# Fitting a minibinder to a helical face of triose-phosphate isomerase

How does a small protein grip a surface where greasy side chains lie among charged ones? This mostly helical site on triose-phosphate isomerase, from a Terrabacteria group organism, mixes leucine, alanine, methionine and valine with aspartate and arginine. Covering the nonpolar groups is favorable, but stripping water from the neighboring charges carries a cost. Our binder meets the site with a four-stranded sheet.

Target sequence: MNEQTTSRVVEPPFLIVNPKAYLGSADTLELARITDELAAQFGIDVIFTAQHVDLRMVKDHTEHLTVTAQHMDPIVKGRGMGYILPESLVEAGAEAVVLNHAEHQLTLDILDATMRRAREVGLATIVCADSDAQCRAIATMGPDMMICEPTANIGTGRMDAGDYISRTTRIVKDVDPTILVIQAAGVTSGEDVARALAQGADSSGGTSGIVQNPDWRAVLTQMFTAIAEHKKNRAQEEQMRPRTASRVNG

Starting binder: MRRLRRRRNRRIRYRRYRSLKDSDGNRLRLVLVYYEDGTVDFYEYVYRNGGWHLTEAIEDDRRRR

Predicted complex (target, then binder):
């Protein structure tokens, strides 16, 4: 296994805060500052997405967030009026980019070309998928991270009741165990975050479950606490593991 | 007529593939097919009953723009 020469932008378990287009710039900055303070307090990494025009503002006023663009285009300097140049995202301070979200889906050819451009400029890729087949296809394309999200449940505010989280996480990890899996659809509380992590996700968090909550600090604190408890429980389980359970064949 | 020719004339430039055994023990072959016209398709095969069976496909819309 060849170690990546570029460090990961986040270490699991981590939080995603994805306000999409819910907030104007002043509110985006306030959310980012609260998130930054809590990330520092808990020692937990965060993917924080922002509208393109707000990326530099968020980067300039925070220290502990992985500032993330919500899309980009597979263009080079030159023509491309109205498209998002990958180099401009890096200059604004972005370290990652979300691609193929259900609200902005890409065909496989455009997705592949865009992922190549992200790698060329040094952006970590976070690629969205829905169905089991999409999860396998996208994992085969080798993103750094994936958001697995059932399209039928987008905008419902309801977390999936079945085995979607564990199933799609397992599907991705079977293809490539180095891909980090984010499960955040319908998440509105620390309990929801804990449930996603317990089913094998590397990350949870949300959009409306955070931005539409009347107390951002309270809901974010719940989510960070759930992640911190998950880390603690994993560490305790490793200490309690019988010696023979680890076996030398690993 | 042009659409018929484009579909018939789509030549493969390159394949990326993975062969794996999933956590349920199924043998899978996952294939990304890159065509000369820039389009990309994905195919999934499962090994069953002595052979490989296509189980899923995600294909470009063939529009070329």
């Amino acid at each position: 296994m060849n170690e990546q020469t570029t460090s990961r932008v986040v270490e699991p378990p981590f939080l995603i805060v994805n306000p999409k287009a819910y907030l104007g710039s002043a509110d985006t900055l306030e959310l980012a500052r609260i998130t930054d303070e809590l990330a520092a307090q808990f020692g937990i990494d965060v993917i924080f997405t922002a509208q393109h025009v707000d990326l530099r503002m968020v980067k300039d006023h925070t220290e502990h967030l992985t500032v993330t663009a919500q899309h980009m285009d597979p263009i080079v300097k030159g023509r491309g009026m109205g498209y998002i140049l990958p180099e401009s995202l890096v200059e604004a301070g972005a370290e990652a980019v979300v691609l193929n979200h259900a609200e902005h889906q890409l065909t496989l050819d455009i997705l592949d070309a865009t992922m190549r451009r992200a790698r060329e400029v040094g952006l970590a890729t976070i690629v969205c998928a829905d169905s089991d087949a999409q999860c396998r296809a996208i994992a085969t394309m080798g993103p750094d991270m994936m958001i697995c999200e059932p399209t039928a449940n987008i905008g419902t505010g309801r977390m999936d009741a079945g085995d979607y989280i564990s199933r799609t996480t397992r599907i991705v990890k079977d293809v490539d165990p180095t891909i980090l899996v984010i499960q955040a659809a319908g998440v509105t509380s620390g309990e929801d975050v804990a449930r996603a992590l317990a089913q094998g996700a590397d990350s949870s968090g949300g959009t409306s479950g955070i931005v539409q909550n009347p107390d951002w600090r309270a809901v974010l604190t719940q989510m960070f606490t759930a992640i911190a408890e998950h880390k603690k429980n994993r560490a305790q389980e490793e200490q309690m593991r019988p010696r023979t359970a680890s076996r030398v064949n690993g | 007529m042009r659409r018929l020719r484009r579909r018939r004339n789509r030549r493969i430039r390159y394949r990326r593939y993975r062969s794996l055994k999933d956590s349920d023990g199924n043998r899978l072959r996952l294939v990304l097919v890159y065509y000369e016209d820039g389009t990309v398709d994905f195919y999934e095969y499962v090994y069953r009953n002595g052979g490989w069976h296509l189980t899923e496909a995600i294909e470009d819309d063939r529009r070329r723009r």

Every structure and binding effect here is inferred by computation rather than observed. The binder has 65 residues, so numbers above 100 always belong to the target. Each mutant is made from, and compared with, the working design, meaning the best so far.

## Lysine in place of Arg18, isoleucine in place of Val40, aspartate in place of Glu56

Binder Arg18 hydrogen-bonds to the backbone of target Val175, Val40 rests on Leu108 and Asp109, and Glu56 lies against Ala133. After these substitutions, does binding go down?

Prediction: No, it goes up instead, and this becomes the working design. Lys18 keeps the hydrogen bond and also leans on Val175, Ile40 additionally reaches Asp112, and Asp56 stays on Ala133. Fuller packing may explain the gain, though no single substitution can take the credit.

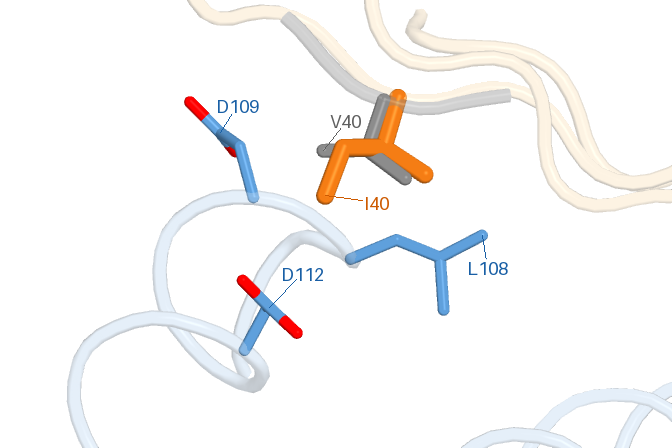
Isoleucine (orange) in place of Val40 (gray), with target Leu108, Asp109 and Asp112 (blue). These views use one predicted model apiece and draw its polar contacts as dashes; the text goes by what most predictions agree on, which may be fewer bonds.

## Tyrosine in place of Arg10, threonine in place of Val46

Neither Arg10, in a binder loop, nor Val46, on the third strand, has a lasting contact with the target. Would you tag this mutant better, worse or a tie?

Prediction: Better, and both substitutions carry forward. The new residues also stay clear of the target, so the contacts do not explain the gain.

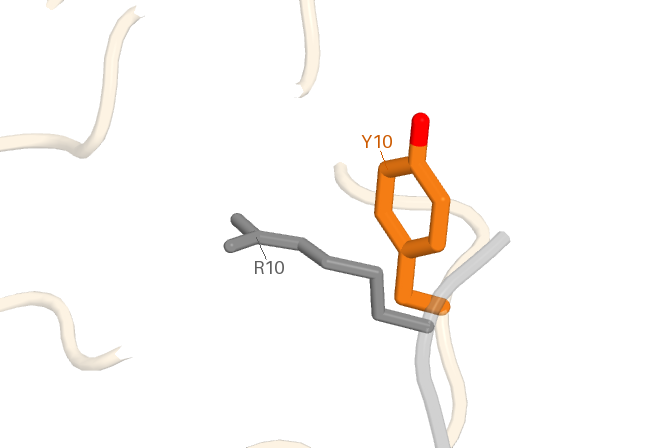
Tyrosine in place of Arg10, with no target residue near enough to draw.

## Glycine in place of Ser23 and Asp56, lysine in place of Arg62

Binder Ser23 touches target Arg170 and hydrogen-bonds to Asp174 through both backbone and side chain. Asp56 meets Ala133, and Arg62 forms a salt bridge with Asp109. Is binding now lower or higher?

Prediction: Lower, so the working design stands. Of those contacts, only the backbone bond to Asp174 survives. Glycine has no side chain to offer and lysine fails to hold the bridge; any of these losses could contribute.

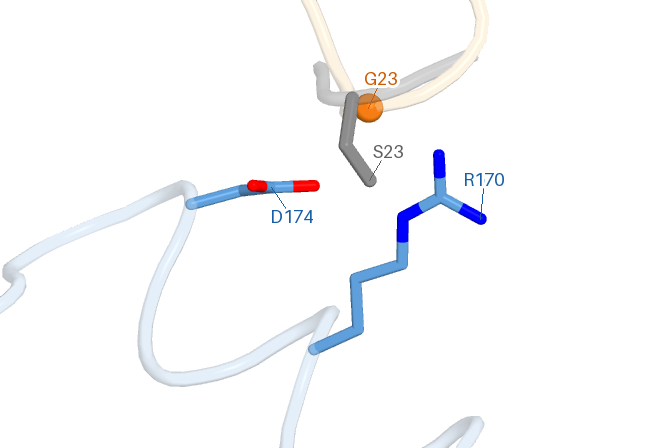
Glycine in place of Ser23, with target Arg170 and Asp174.

## Lysine in place of Gly38, leucine in place of Phe42, glutamate in place of Ile58

On the binder's third strand, Gly38 grazes target Asp109 and Phe42 covers Arg136 and Ala137. On the fourth, Ile58 nestles against Leu108, Ala133 and Gln134. How does this mutant compare with the working design?

Prediction: It probably underperforms by a wide margin, and is dropped. No reliable bound arrangement emerges. Putting a charge against nonpolar Leu108 and Ala133 is a plausible cause, as is losing the broad aromatic ring.

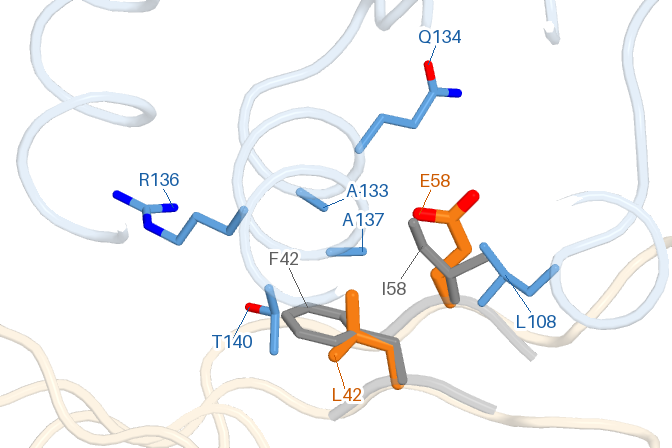
Glutamate in place of Ile58 and leucine in place of Phe42, overlaid on the earlier pose, with target Leu108, Ala133, Gln134, Arg136, Ala137 and Thr140.

## Glycine in place of Lys18, valine in place of Ile58, asparagine in place of Arg62

Binder Lys18 holds target Val175, Ile58 covers the patch around Ala133, and Arg62 pairs with Asp109. Does binding go down with these substitutions?

Prediction: Yes, steeply, and we keep the working design. The mutant cannot be placed on the target with confidence. Glycine may loosen the first strand, and neutral asparagine cannot form a salt bridge. Valine is the mildest change and need not be responsible.

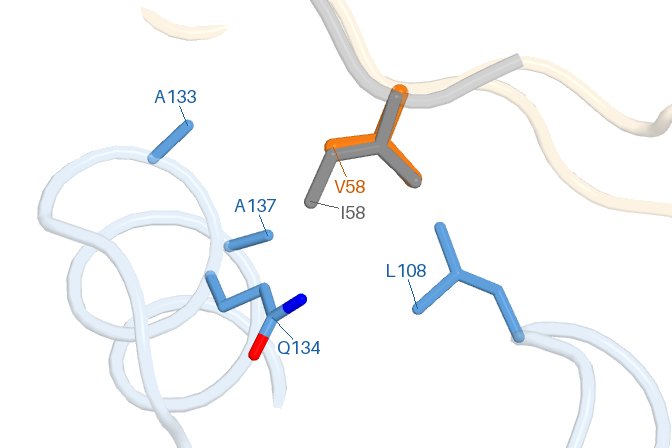
Valine in place of Ile58, overlaid on the earlier pose, with target Leu108, Ala133, Gln134 and Ala137.

## Arginine in place of Ser23, isoleucine in place of Leu30, valine in place of Asp56

Binder Ser23 sits against target Arg170 and Asp174, Leu30 on the second strand spans Arg136 and Val175, and Asp56 touches Ala133. Better, worse or a tie?

Prediction: Much worse, and nothing is kept. Without a dependable model of the complex, we can only suspect that arginine repels target Arg170, or that isoleucine, branching nearer the backbone, fits less well than leucine.

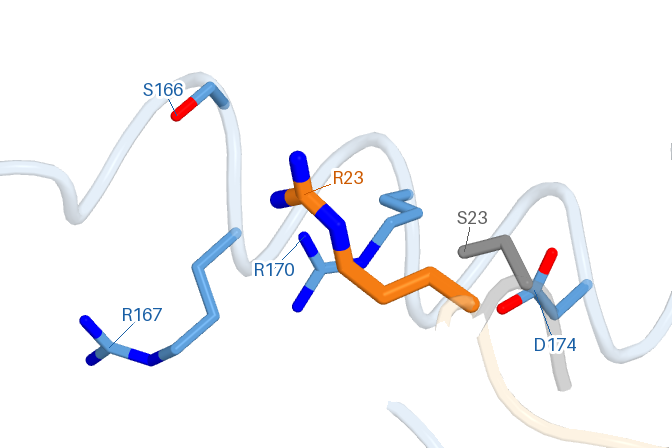
Arginine in place of Ser23, overlaid on the earlier pose, with target Ser166, Arg167, Arg170 and Asp174.

## Isoleucine in place of Leu20, glutamine in place of Glu44, proline in place of Asp61

Binder Leu20 lies on target Asp174 and Val175, Glu44 makes a salt bridge with Arg136, and the loop residue Asp61 has no regular partner. Is binding lower or higher afterward?

Prediction: Higher, and all three join the working design. Ile20 keeps the same neighbors, Gln44 trades the bridge for a hydrogen bond to Arg136, and Pro61 settles against Thr107, while binder Leu30 lets go of Arg136. The proline contact may help, as may shedding negative charge near the target's aspartates, but these effects are not separated.

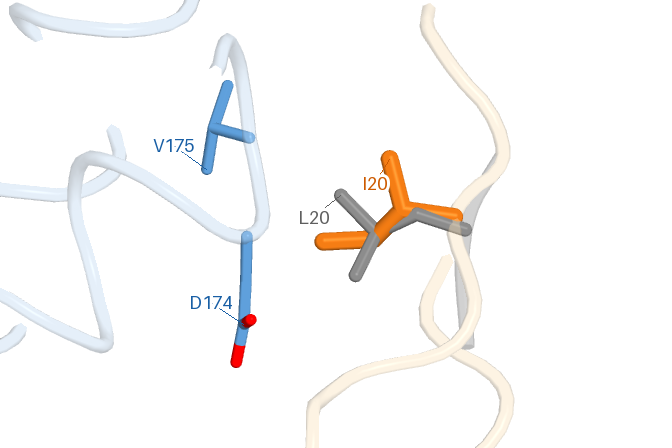
Isoleucine in place of Leu20, with target Asp174 and Val175.

## Glutamine in place of Arg16, histidine in place of Tyr34, asparagine in place of Arg62

Binder Arg16 hydrogen-bonds to the backbone of target Thr140, Tyr34 leans on and hydrogen-bonds to Asp112, and Arg62 bridges to Asp109. How would you rate this mutant against the working design?

Prediction: It probably falls far short, and is set aside. The binder adopts a different pose, with Gln16 touching Leu108 and bonding to its backbone, while His34 and Asn62 find no stable partners. Shortening three polar side chains together may remove what kept the sheet aligned.

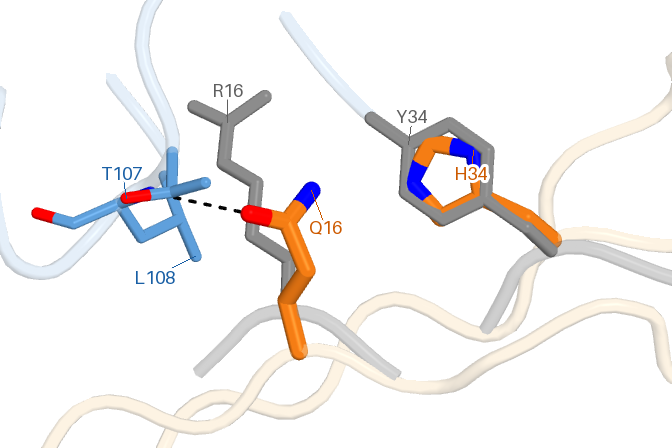
Glutamine in place of Arg16 and histidine in place of Tyr34, with the old binder overlaid on the new pose beside target Thr107 and Leu108.

## Lysine in place of Arg2 and Arg16, isoleucine in place of Leu4

Arg2 and Leu4 lie in the binder's opening loop, off the interface, while Arg16 bonds to target Thr140. Does binding go down here?

Prediction: No, it stays about level, and the working design is unchanged. None of the new residues holds the target, which suggests that the Thr140 hydrogen bond is dispensable.

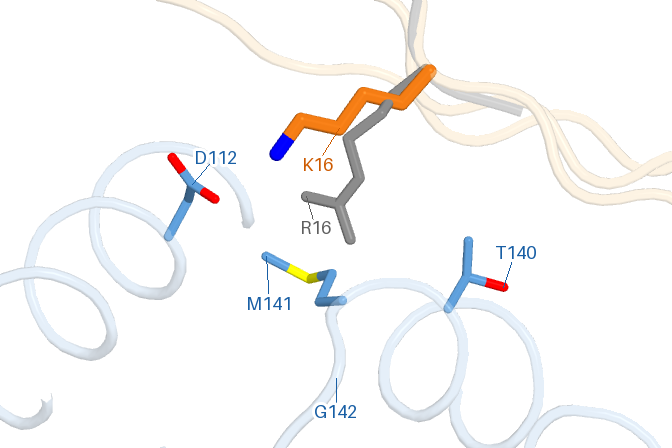
Lysine in place of Arg16, with target Asp112, Thr140, Met141 and Gly142.

## Isoleucine in place of Leu4, glycine in place of Asn9, arginine in place of Gly51

The binder's loop residues Leu4 and Asn9 make no persistent target contact, nor does Gly51 on the fourth strand. Which tag fits: better, worse or tie?

Prediction: Roughly a tie, and the mutant is not adopted. The replacements also miss the target, which probably explains why so little changes.

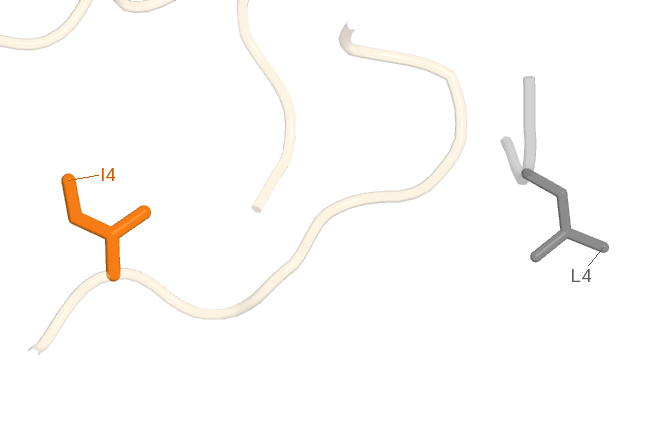
Isoleucine in place of Leu4, with the old binder overlaid on the new pose and no target residue near enough to draw.

## Leucine in place of Arg15, lysine in place of Arg16

Of these neighbors on the binder's first strand, only Arg16 engages the target, at the Thr140 backbone. Is binding lower or higher once both are replaced?

Prediction: Neither; it is essentially the same, and we retain the arginines. Leu15 stays off the target and Lys16 just brushes Thr140 and Met141. Again the hydrogen bond seems to matter little.

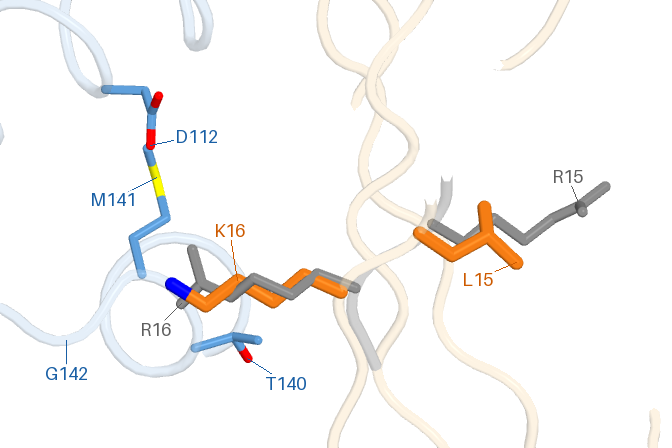
Lysine in place of Arg16 and leucine in place of Arg15, with target Asp112, Thr140, Met141 and Gly142.

## Leucine in place of Tyr34, asparagine in place of Asp56

Binder Tyr34 offers target Asp112 both packing and a hydrogen bond, and Asp56 rests on Ala133. How does this pair measure up to the working design?

Prediction: It probably does far worse, and is discarded. Leu34 leaves Asp112 and only skims Arg116, while Asn56 hardly reaches Ala133, although binder Leu30 regains Arg136. Leucine has no hydroxyl to offer a carboxylate, which may matter, but the weakened contact at position 56 could also contribute.

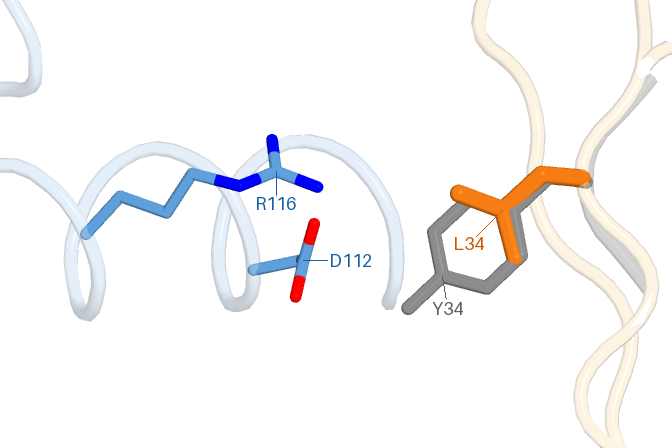
Leucine in place of Tyr34, with target Asp112 and Arg116.

## Leucine in place of Met1, glycine in place of Arg3, alanine in place of Asp41

Binder Met1 and Arg3 have no settled target contact, and Asp41 on the third strand only grazes Leu108. After these changes, does binding fall?

Prediction: No, it holds about level, so the working design stays. Ala41 still grazes Leu108. Binder Asp60 gains packing on Leu108 and hydrogen bonds to the backbones of Leu108 and Asp109, a reminder that added contacts need not improve predicted binding.

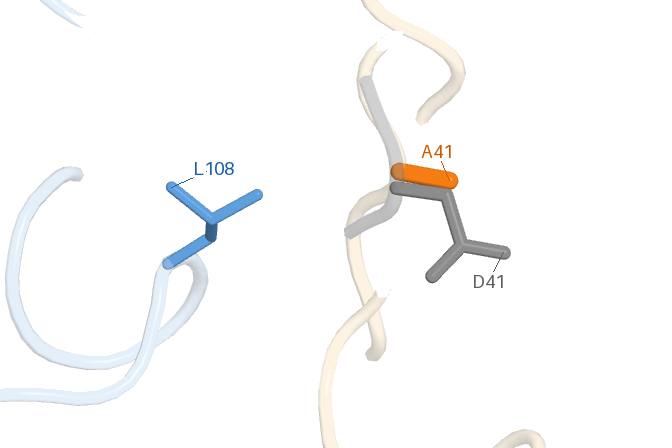
Alanine in place of Asp41, with target Leu108.

## Proline in place of Asp24, arginine in place of Gln44, valine in place of Ile58

Binder Asp24 forms a salt bridge with target Arg170, Gln44 hydrogen-bonds to Arg136, and Ile58 meets Leu108, Ala133 and Gln134. Is this mutant better, worse or tied?

Prediction: Far worse, with no trustworthy pose, and it is left behind. Proline removes a countercharge and constrains the loop, while Arg44 would face another arginine. Poorer pairing with both target arginines is a reasonable guess.

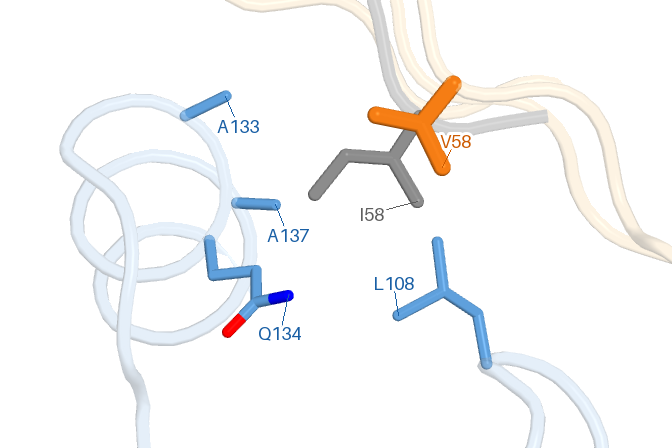
Valine in place of Ile58, overlaid on the earlier pose, with target Leu108, Ala133, Gln134 and Ala137.

## Arginine in place of Lys18, valine in place of Leu28 and Ile40

Binder Lys18 holds target Val175, Leu28 lies along Arg136, and Ile40 spans Leu108, Asp109 and Asp112. Does binding end up lower or higher?

Prediction: Much lower, and none is carried forward. Arg18 preserves the Val175 contacts, but Val28 loses Arg136 and Val40 loses Asp112. Elsewhere in the binder, Leu30 picks up Arg136, while Ile20 and Asp22 slip off Asp174 and Ser23 off Arg170. The shorter valines may leave the sheet less well seated.

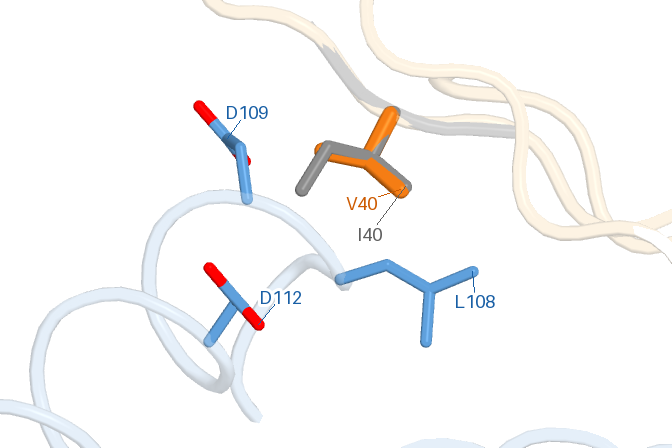
Valine in place of Ile40, with target Leu108, Asp109 and Asp112.

## Lysine in place of Arg16, glutamate in place of Gln44, valine in place of Ile58

Binder Arg16 bonds to target Thr140, Gln44 bonds to Arg136, and Ile58 covers Leu108, Ala133 and Gln134. How does this mutant fare against the working design?

Prediction: It probably matches the working design, which we keep. Glu44 restores the salt bridge and Val58 adds Ala137 to its neighbors, while Lys16 loses Thr140 and binder Tyr34 loses Asp112. Gains may offset losses. Valine can evidently be tolerated at position 58, and the tyrosine contact is not always essential.

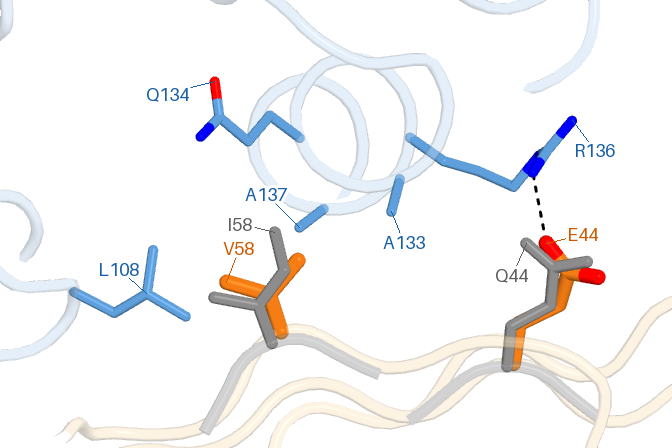
Valine in place of Ile58 and glutamate in place of Gln44, with target Leu108, Ala133, Gln134, Arg136 and Ala137.

## Asparagine in place of Arg16, tryptophan in place of Ser23, valine in place of Asp56

Binder Arg16 reaches target Thr140, Ser23 touches Arg170 and hydrogen-bonds to Asp174, and Asp56 sits on Ala133. Does binding go down?

Prediction: Yes, it goes down, and the working design stands. Trp23 keeps Arg170 and the backbone bond to Asp174 but loses the side-chain bond. Val56 still meets Ala133, and Asn16 disengages. Binder Asp22 and Tyr34 also lose their partners, while Leu30 regains Arg136. The missing serine hydroxyl may be part of the cost.

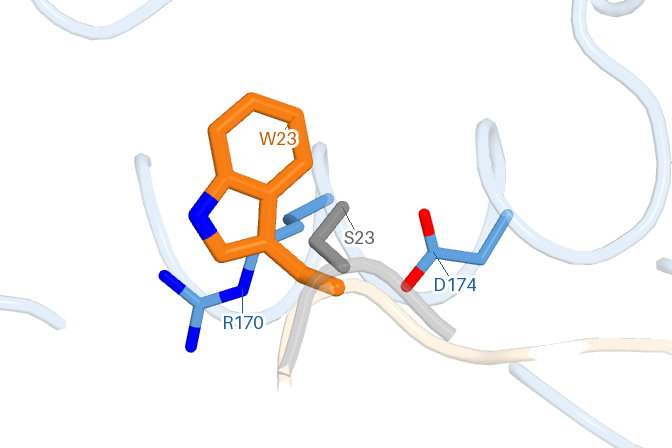
Tryptophan in place of Ser23, with target Arg170 and Asp174.

## What this target wants from a binder

The best design overall is the one completed by Ile20, Gln44 and Pro61, which also carries Tyr10, Lys18, Ile40, Thr46 and Asp56. Its interface is modelled with confidence, and its predicted binding is far better than that of the starting binder.

Final binder: MRRLRRRRNYRIRYRRYKSIKDSDGNRLRLVLVYYEDGTIDFYQYTYRNGGWHLTDAIEDPRRRR

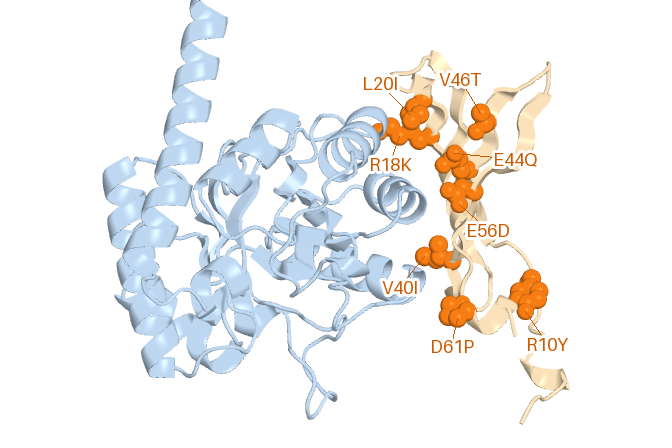
The final complex, with the target pale blue, the binder pale orange and side chains that differ from the start as orange spheres.

The predictions favor a sheet with substantial nonpolar side chains: Ile40 against target Leu108, isoleucine or valine at position 58 over Ala133, Phe42 and Leu28 along Arg136, Leu32 on Thr140 and Met141, and Ile20 and Leu30 around Val175.

Around that core, they favor partners for the target's polar groups: lysine or arginine at position 18 for the Val175 backbone, a small hydroxyl at 23 for Asp174, an acid at 24 for Arg170, glutamine or glutamate at 44 for Arg136, and arginine at 62 for Asp109. Tyr34 and Asp56 are worth retaining, whereas position 16 accepts lysine and the binder's first few residues tolerate change.

They disfavor mutants that put a charge at position 58, set arginine opposite a target arginine, shorten positions 28 and 40 together, or replace contacting side chains with glycine. Because every mutant combines substitutions, each of these preferences remains an inference.